Biochemist: The target is a protein kinase domain-containing protein from Mesangiospermae.

Target sequence: MQLLVNRYTEKSDVFSFGMILGVLLTGKDPTQPFCVEGASGGSLGLWLKHLQQSGEAREALDESILGEEVEEDEMLMALRITIVCLSDFPADRPSSDELVHMLTQLHSF

Starting minibinder: MSAEEAIRSFLSSSPEGDPIFEFFLRVIRSLASARNWEEVEEEARRVRGEPRRLLRLILRLIRRANQ

Folding the sequences together gives this model.
């Protein structure tokens, strides 16, 4: 019983990590409705996923932070992980160990 | 309110931010090398109220872990 509760809490922590990172990378208010393929009311995570699938992930980045020792490629690499953390279904989110592994192995993604 | 101010308020001014920041520290510690993880943790705590500095720290660690 405790293992199931702990795993749910871990996936909620991973989601929160992704939300904070996504807000910082994009500069967007996550409570706004995002337009995803003609439908309003989308989430930050769905919006980012759509942009990545369309090859337009650069459009999400907060340009005001580029050039402050942060390069576009670094932000895009972090954004890929952010999108997975923001998956709507907790089972699709990485565990804490998987998150760290993904962050250390970005060349494989 | 700006996205940066919202994150600053959540992490630094709300009790709900403490467990999330502790999770950030676990990730940061795991990205740091055994040689410098204490220094990295101290920096993360120092920049907790400065979200752009926290972002730059995390991105630097990610870059170094992938070199």
């Amino acid at each position: 019983m405790q293992l199931l509760v702990n795993r749910y809490t871990e996936k909620s922590d991973v989601f929160s990590f992704g939300m904070i990172l996504g807000v910082l990378l994009t500069g967007k208010d996550p409570t706004q409705p995002f337009c995803v393929e003609g439908a309003s009311g989308g989430s930050l995570g769905l919006w980012l996923k759509h942009l990545q699938q369309s090859g337009e992930a650069r459009e999400a980045l907060d340009e005001s932070i580029l050039g402050e020792e942060v390069e576009e490629d670094e932000m895009l690499m972090a954004l890929r992980i952010t999108i997975v953390c923001l998956s709507d279904f907790p089972a699709d989110r990485p565990s804490s160990d998987e998150l760290v592994h993904m962050l250390t192995q970005l060349h494989s993604f | 309110m700006s996205a940066e101010e919202a994150i600053r308020s959540f992490l630094s001014s709300s009790p709900e931010g403490d467990p999330i920041f502790e999770f950030f520290l676990r990730v940061i510690r795991s990205l740091a090398s055994a040689r410098n993880w204490e220094e990295v943790e101290e920096e993360a705590r120092r920049v907790r109220g400065e979200p752009r500095r926290l972002l730059r720290l995390i991105l630097r660690l990610i870059r170094r872990a992938n070199q």

Structural biologist: All the structures and outcomes here are computed predictions rather than measurements, and real binding may differ.

Biochemist: Would the binder mutations Pro51Ala and Asn66Ser tighten or loosen its grip?

Structural biologist: Loosen it greatly, the prediction says, leaving no reliable bound arrangement. On binder helix 4, Pro51 only grazes target Leu24, but Asn66 hydrogen-bonds to the backbone of target Leu103 and Leu106. Serine may be too short to reach, though either mutation could be responsible. The starting design remains our template.

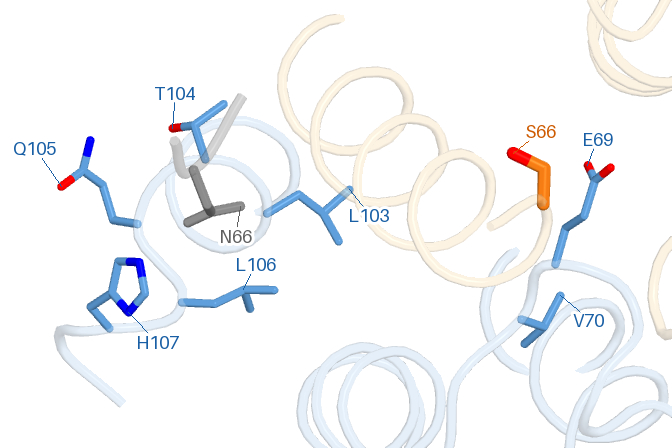
Asn66Ser is overlaid on the template's pose, with the old side chain gray, the new one orange and target residues, including Leu103 and Leu106, blue. These views use one predicted model apiece and draw its polar contacts as dashes; the text goes by what most predictions agree on, which may be fewer bonds.

Biochemist: How would you classify binding with Val27Met and Ala65Thr: increased, decreased or unchanged?

Structural biologist: Sharply decreased in the model, with no dependable placement. Val27, on binder helix 2, rests against target Phe17, and binder Ala65 against target Thr104. Larger side chains may crowd either spot.

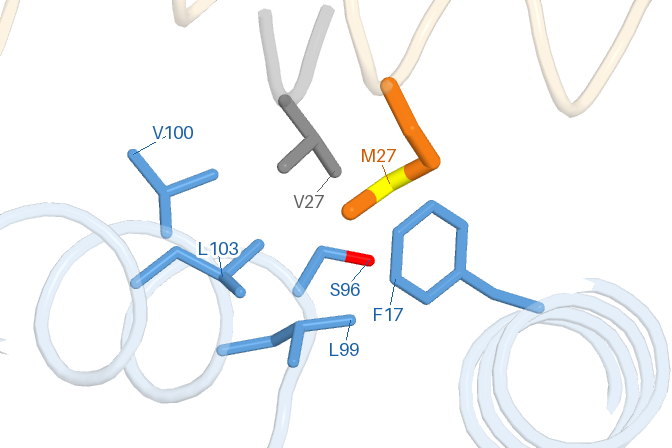
Val27Met is shown with target Phe17, Ser96 and Leu99.

Biochemist: Would Ala3Ser, Ile28Met and Ser30Leu be worth keeping?

Structural biologist: No, predicted binding declines steeply. In the template, Ala3 meets target Gly27, Ser30 meets target Val100, and Ile28 has no consistent partner. The variant's position is too uncertain to reveal a cause.

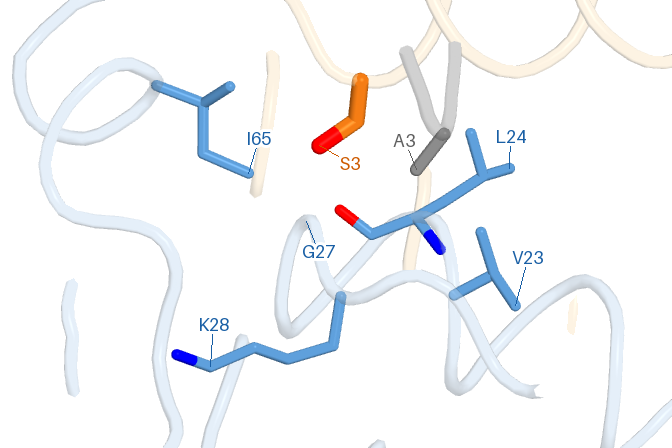
Ala3Ser is overlaid on the template's pose near target Gly27.

Biochemist: Quick check on Arg26Tyr with Ile62Phe: gain, loss or wash?

Structural biologist: A predicted loss. Binder Arg26 gives up its salt bridge to target Asp13, and the uncharged tyrosine merely brushes target Ser96 and Asp97. Binder Phe62 keeps target Leu103 and Leu106 and adds Ala78, which apparently fails to compensate.

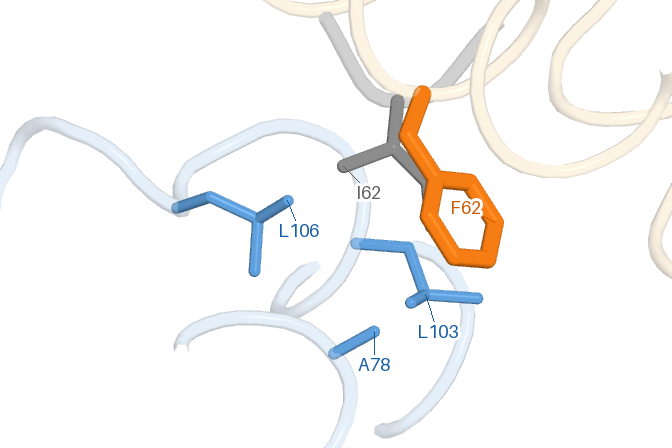
Ile62Phe is shown with target Ala78, Leu103 and Leu106.

Biochemist: Suppose we swap in Phe10Leu and Phe23Asn. Is that an upgrade?

Structural biologist: Yes, a large predicted upgrade, and this becomes the template. On binder helix 1, Leu10 retains target Ile20 and adds Met19 and Pro30. On helix 2, Phe23 lay across target Asp13, Val14, Phe17, Ser96 and Leu99; Asn23 instead sits against Asp13 and Ser16, hydrogen-bonding to that serine. A small amide plausibly suits this polar patch, but the step doesn't separate the two mutations.

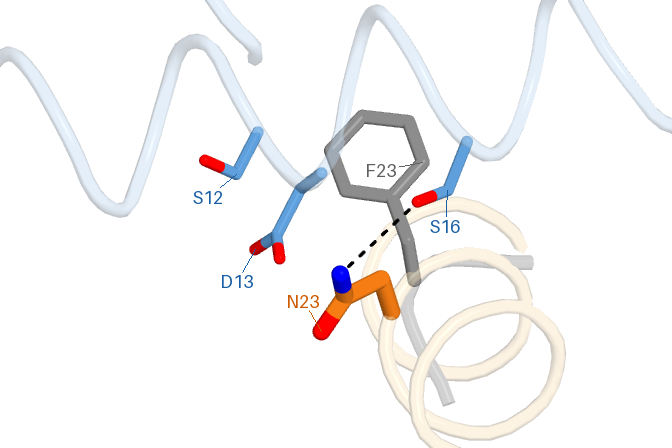
Phe23Asn is shown near target Asp13 and Ser16, with the old binder overlaid on the new pose.

Biochemist: Do Asn23Arg and Arg56Leu tighten or loosen the hold?

Structural biologist: They are expected to loosen it badly, and no convincing complex forms. Arginine may not fit where binder Asn23 bonds to target Ser16, and leucine cannot reproduce binder Arg56's salt bridge to target Glu69.

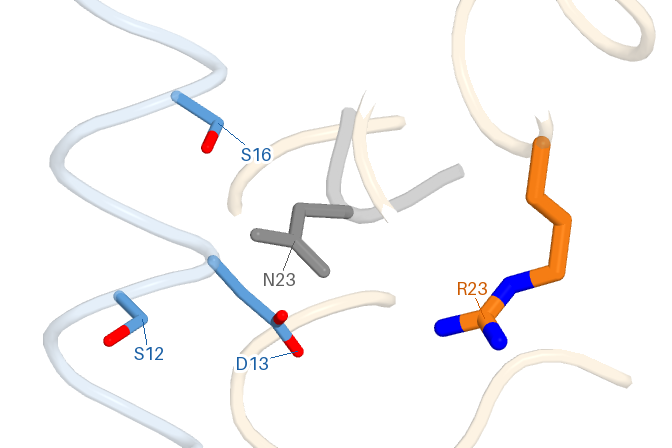
Asn23Arg is overlaid on the template's pose near target Asp13 and Ser16.

Biochemist: With Ile7Val, Leu55Ile and Leu59Met, is binding increased, decreased or unchanged?

Structural biologist: Decreased, as modelled. Binder Val7 keeps target Val23 but loses Ile20, and binder Ile55 keeps target Leu24 but loses Ile65. Binder Met59 adds target Glu74 to Val70. Thinner hydrophobic packing probably outweighs that addition.

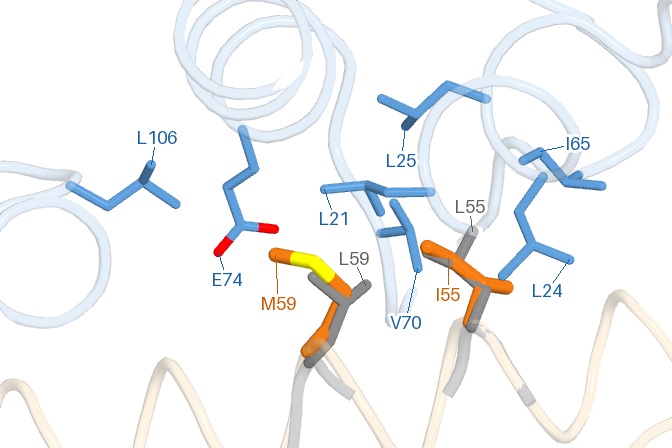
Leu55Ile and Leu59Met are shown with target Leu24, Ile65, Val70 and Glu74.

Biochemist: Are Met1Pro, Ser2Asn and Val27Ile worth adopting?

Structural biologist: Yes, predicted binding improves, and all three enter the template. Binder Ile27 keeps valine's contacts with target Asp13, Phe17 and Leu99 and also reaches Ser96. Binder Pro1 drops methionine's contact with target Asp29, while position 2 still skims target Gly27. Isoleucine's extra carbon may fill space better, though it isn't tested alone.

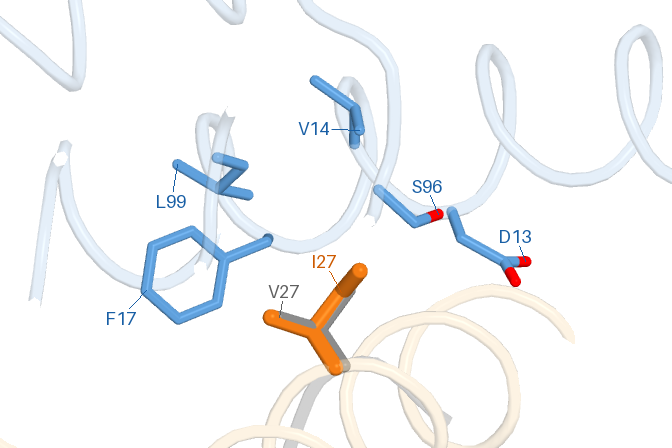
Val27Ile is shown with target Asp13, Phe17, Ser96 and Leu99.

Biochemist: Asn23Tyr, Arg56Tyr and Arg63His: gain, loss or wash?

Structural biologist: A heavy computed loss, without a trustworthy pose. Binder Arg56 hardly engages the target now, so likelier causes are losing Asn23's hydrogen bond and Arg63's links to the target: a salt bridge with Glu74 and a hydrogen bond to Glu69's backbone. Histidine is shorter and mostly neutral.

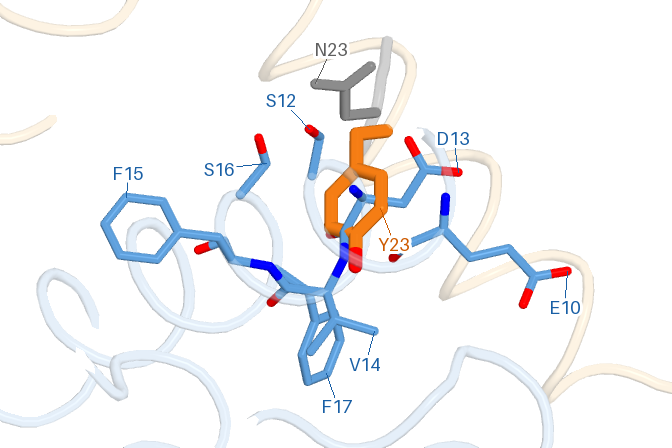
Asn23Tyr is overlaid on the template's pose near target Asp13, Ser16 and Phe17.

Biochemist: In what direction, if any, do Leu10Lys, Ala65Gly and Asn66Tyr move binding?

Structural biologist: Far downward, with no settled pose predicted. Lysine would bring charge against target Met19, Ile20 and Pro30. Glycine removes the methyl touching target Thr104, and tyrosine removes the amide that bonds to the target backbone. Each could contribute.

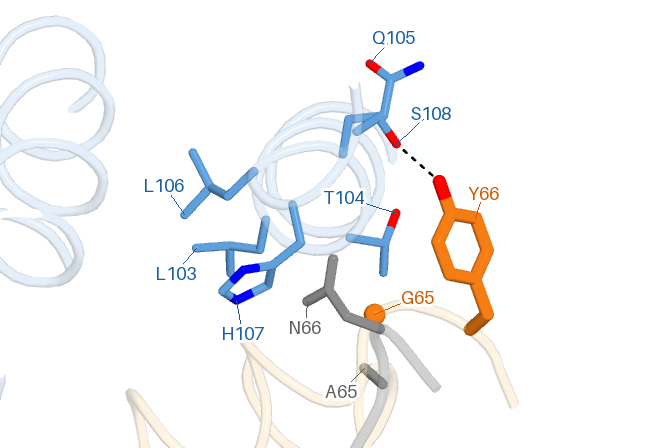
Asn66Tyr and Ala65Gly are shown with target Leu103 through Ser108.

Biochemist: Would Leu11Ala with Leu59Phe be an upgrade?

Structural biologist: No, a predicted downgrade. Binder Phe59 reaches beyond target Val70 to Leu25, Glu74 and Ala78. However, Ala11 loses leucine's faint touch on target Ile20, and binder Leu10 also leaves that residue. More contact in one place may cost fit elsewhere.

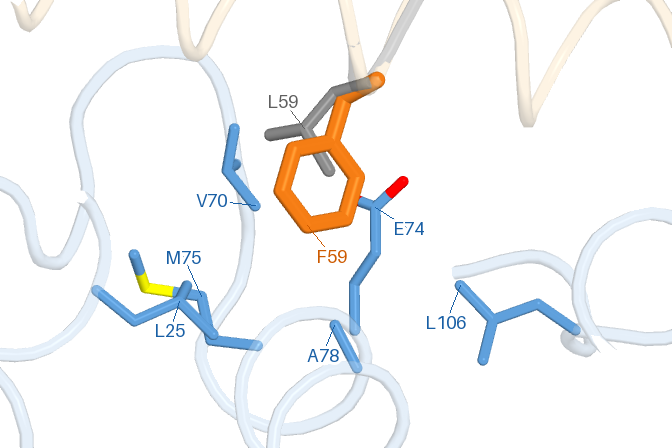
Leu59Phe is shown with target Leu25, Val70, Glu74 and Ala78.

Biochemist: Is the grip tighter or looser with Phe24Val, Ser30Ile and Arg63Val?

Structural biologist: Much looser in the prediction, which cannot place the binder reliably. Binder Ser30 scarcely meets target Val100, so I suspect the valines. One removes the ring lying on target Phe17 and Ile20, the other the charge paired with target Glu74.

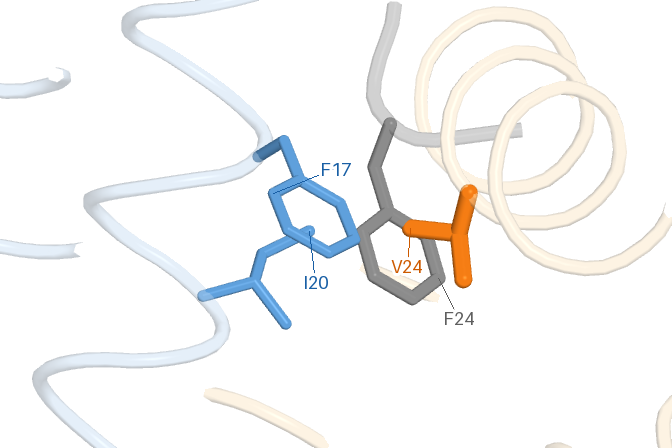
Phe24Val is shown with target Phe17 and Ile20.

Biochemist: How would you classify Phe24Val combined with Leu54Thr and Ala65Glu?

Structural biologist: Modelled binding is greatly decreased. All three keep their target partners: Phe17 and Ile20 for Val24, Leu24 for Thr54, and Thr104 for Glu65. Elsewhere, binder Ser9 loses its hydrogen bond to target Asp29, and binder Leu10 leaves target Met19 and Ile20, suggesting helix 1 sits less snugly.

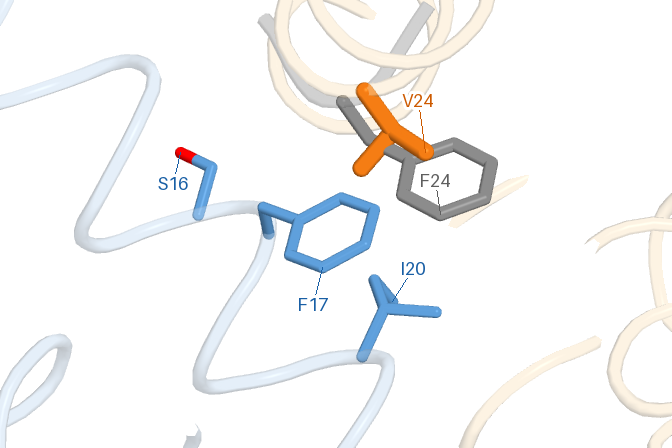
Phe24Val is shown with target Ser16, Phe17 and Ile20.

Biochemist: Would you keep Phe24Leu and Asn66Gln?

Structural biologist: No, expected binding falls a long way. Binder Leu24 still meets target Phe17 and Ile20. Binder Gln66 bonds to the target backbone at Thr104 instead of Leu103 and Leu106, and binder Ala65 loses its contact. The longer amide may be out of register, though losing the ring could also matter.

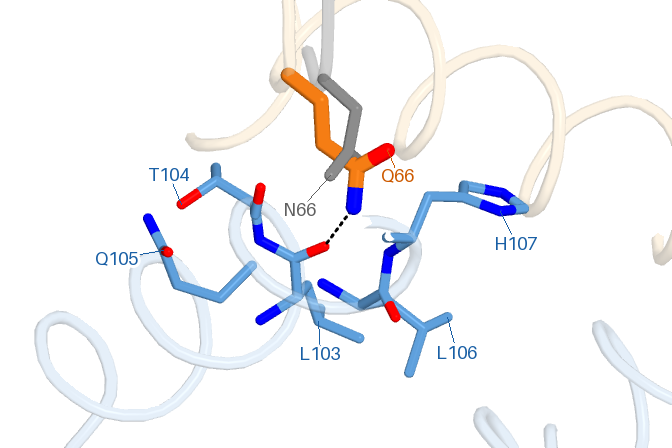
Asn66Gln is shown with target Leu103 through His107.

Biochemist: Gain, loss or wash for Arg52Tyr and Asn66Phe?

Structural biologist: A large predicted loss. Binder Arg52 hydrogen-bonds to the backbone of target Ser64, much as binder Asn66 does at its own site. Neither aromatic replacement holds a lasting contact, so both anchors appear to go.

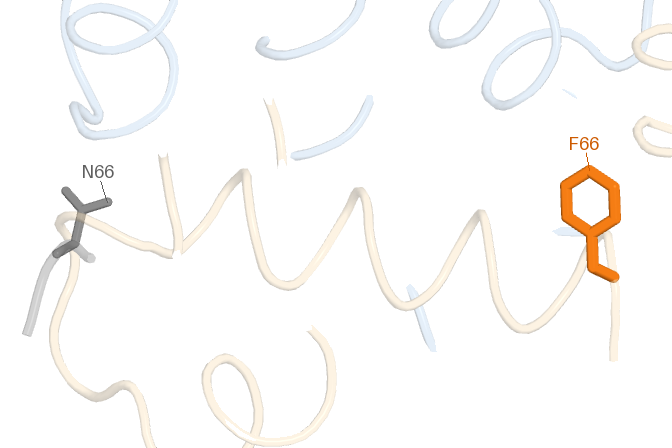
Asn66Phe is shown with the old binder overlaid on the new pose.

Biochemist: Which way do Asn2Met, Leu54Val and Ile62Val move binding?

Structural biologist: Steeply downward in the model, with no clear docking position. Binder Asn2 is peripheral, but the shorter valines may fall short of target Leu24 from position 54, and of target Leu103 and Leu106 from position 62.

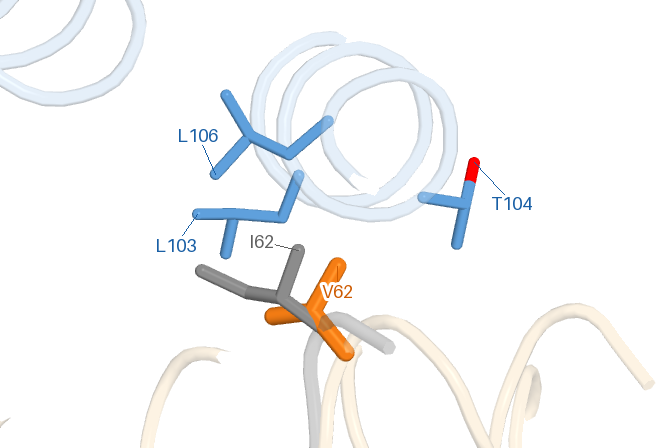
Ile62Val is shown with target Leu103, Thr104 and Leu106.

Biochemist: Suppose Phe21Leu, Leu55Asn and Arg63Leu go in. An upgrade?

Structural biologist: No, a severe predicted downgrade, and the pose is unresolved. Binder Phe21 only brushes target Ile20. More plausibly, asparagine is too polar for target Leu24, Ile65 and Met75, while leucine at 63 forfeits the salt bridge to target Glu74.

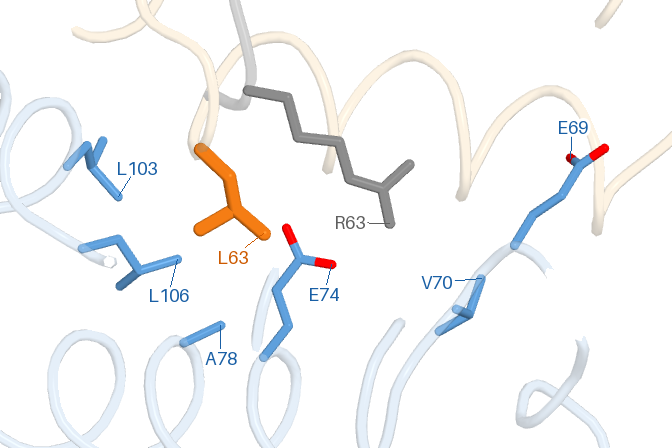
Arg63Leu is overlaid on the template's pose near target Glu69 and Glu74.

Biochemist: Would Leu10Ser, Ile62Gln and Ala65Ser tighten or loosen the grip?

Structural biologist: Loosen it drastically, with no credible complex predicted. Each puts a polar group where a nonpolar one packed, which probably hurts most against the target's Met19, Ile20 and Pro30 patch and its Leu103 and Leu106 pair.

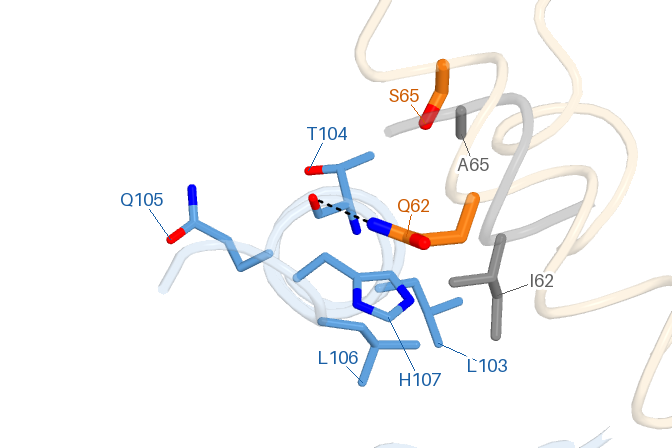
Ile62Gln and Ala65Ser are shown with target Leu103 through His107.

Biochemist: Which design comes out best overall?

Structural biologist: The template carrying Met1Pro, Ser2Asn, Phe10Leu, Phe23Asn and Val27Ile. It has a confidently modelled interface and is predicted to bind far better than the start.

Its sequence: PNAEEAIRSLLSSSPEGDPIFENFLRIIRSLASARNWEEVEEEARRVRGEPRRLLRLILRLIRRANQ

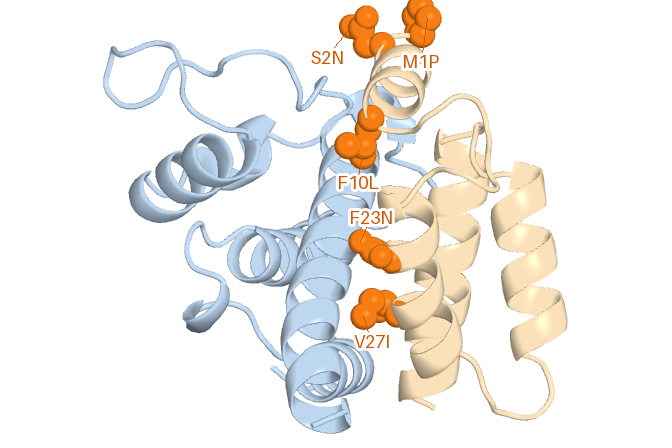
The final complex shows the target pale blue, the binder pale orange and the side chains that differ from the start as orange spheres.

Biochemist: So what does this target want from a binder?

Structural biologist: The predictions favor well-fitted hydrophobic side chains: Leu10 on target Met19, Ile20 and Pro30; Phe24 and Ile27 around target Phe17; Leu54 and Leu55 on target Leu24; Leu59 on target Val70; Ile62 on target Leu103 and Leu106; and a small Ala65 on target Thr104.

They also favor polar groups with suitable reach: Asn23 for target Ser16, Arg26 and Arg63 for target Asp13 and Glu74, and Arg52 and Asn66 for the target backbone. Since every step combines mutations, these individual preferences are inferences. Still, the predictions argue against bulk at binder position 23, replacing Asn66, removing those salt bridges, and shrinking these hydrophobic side chains or making them polar.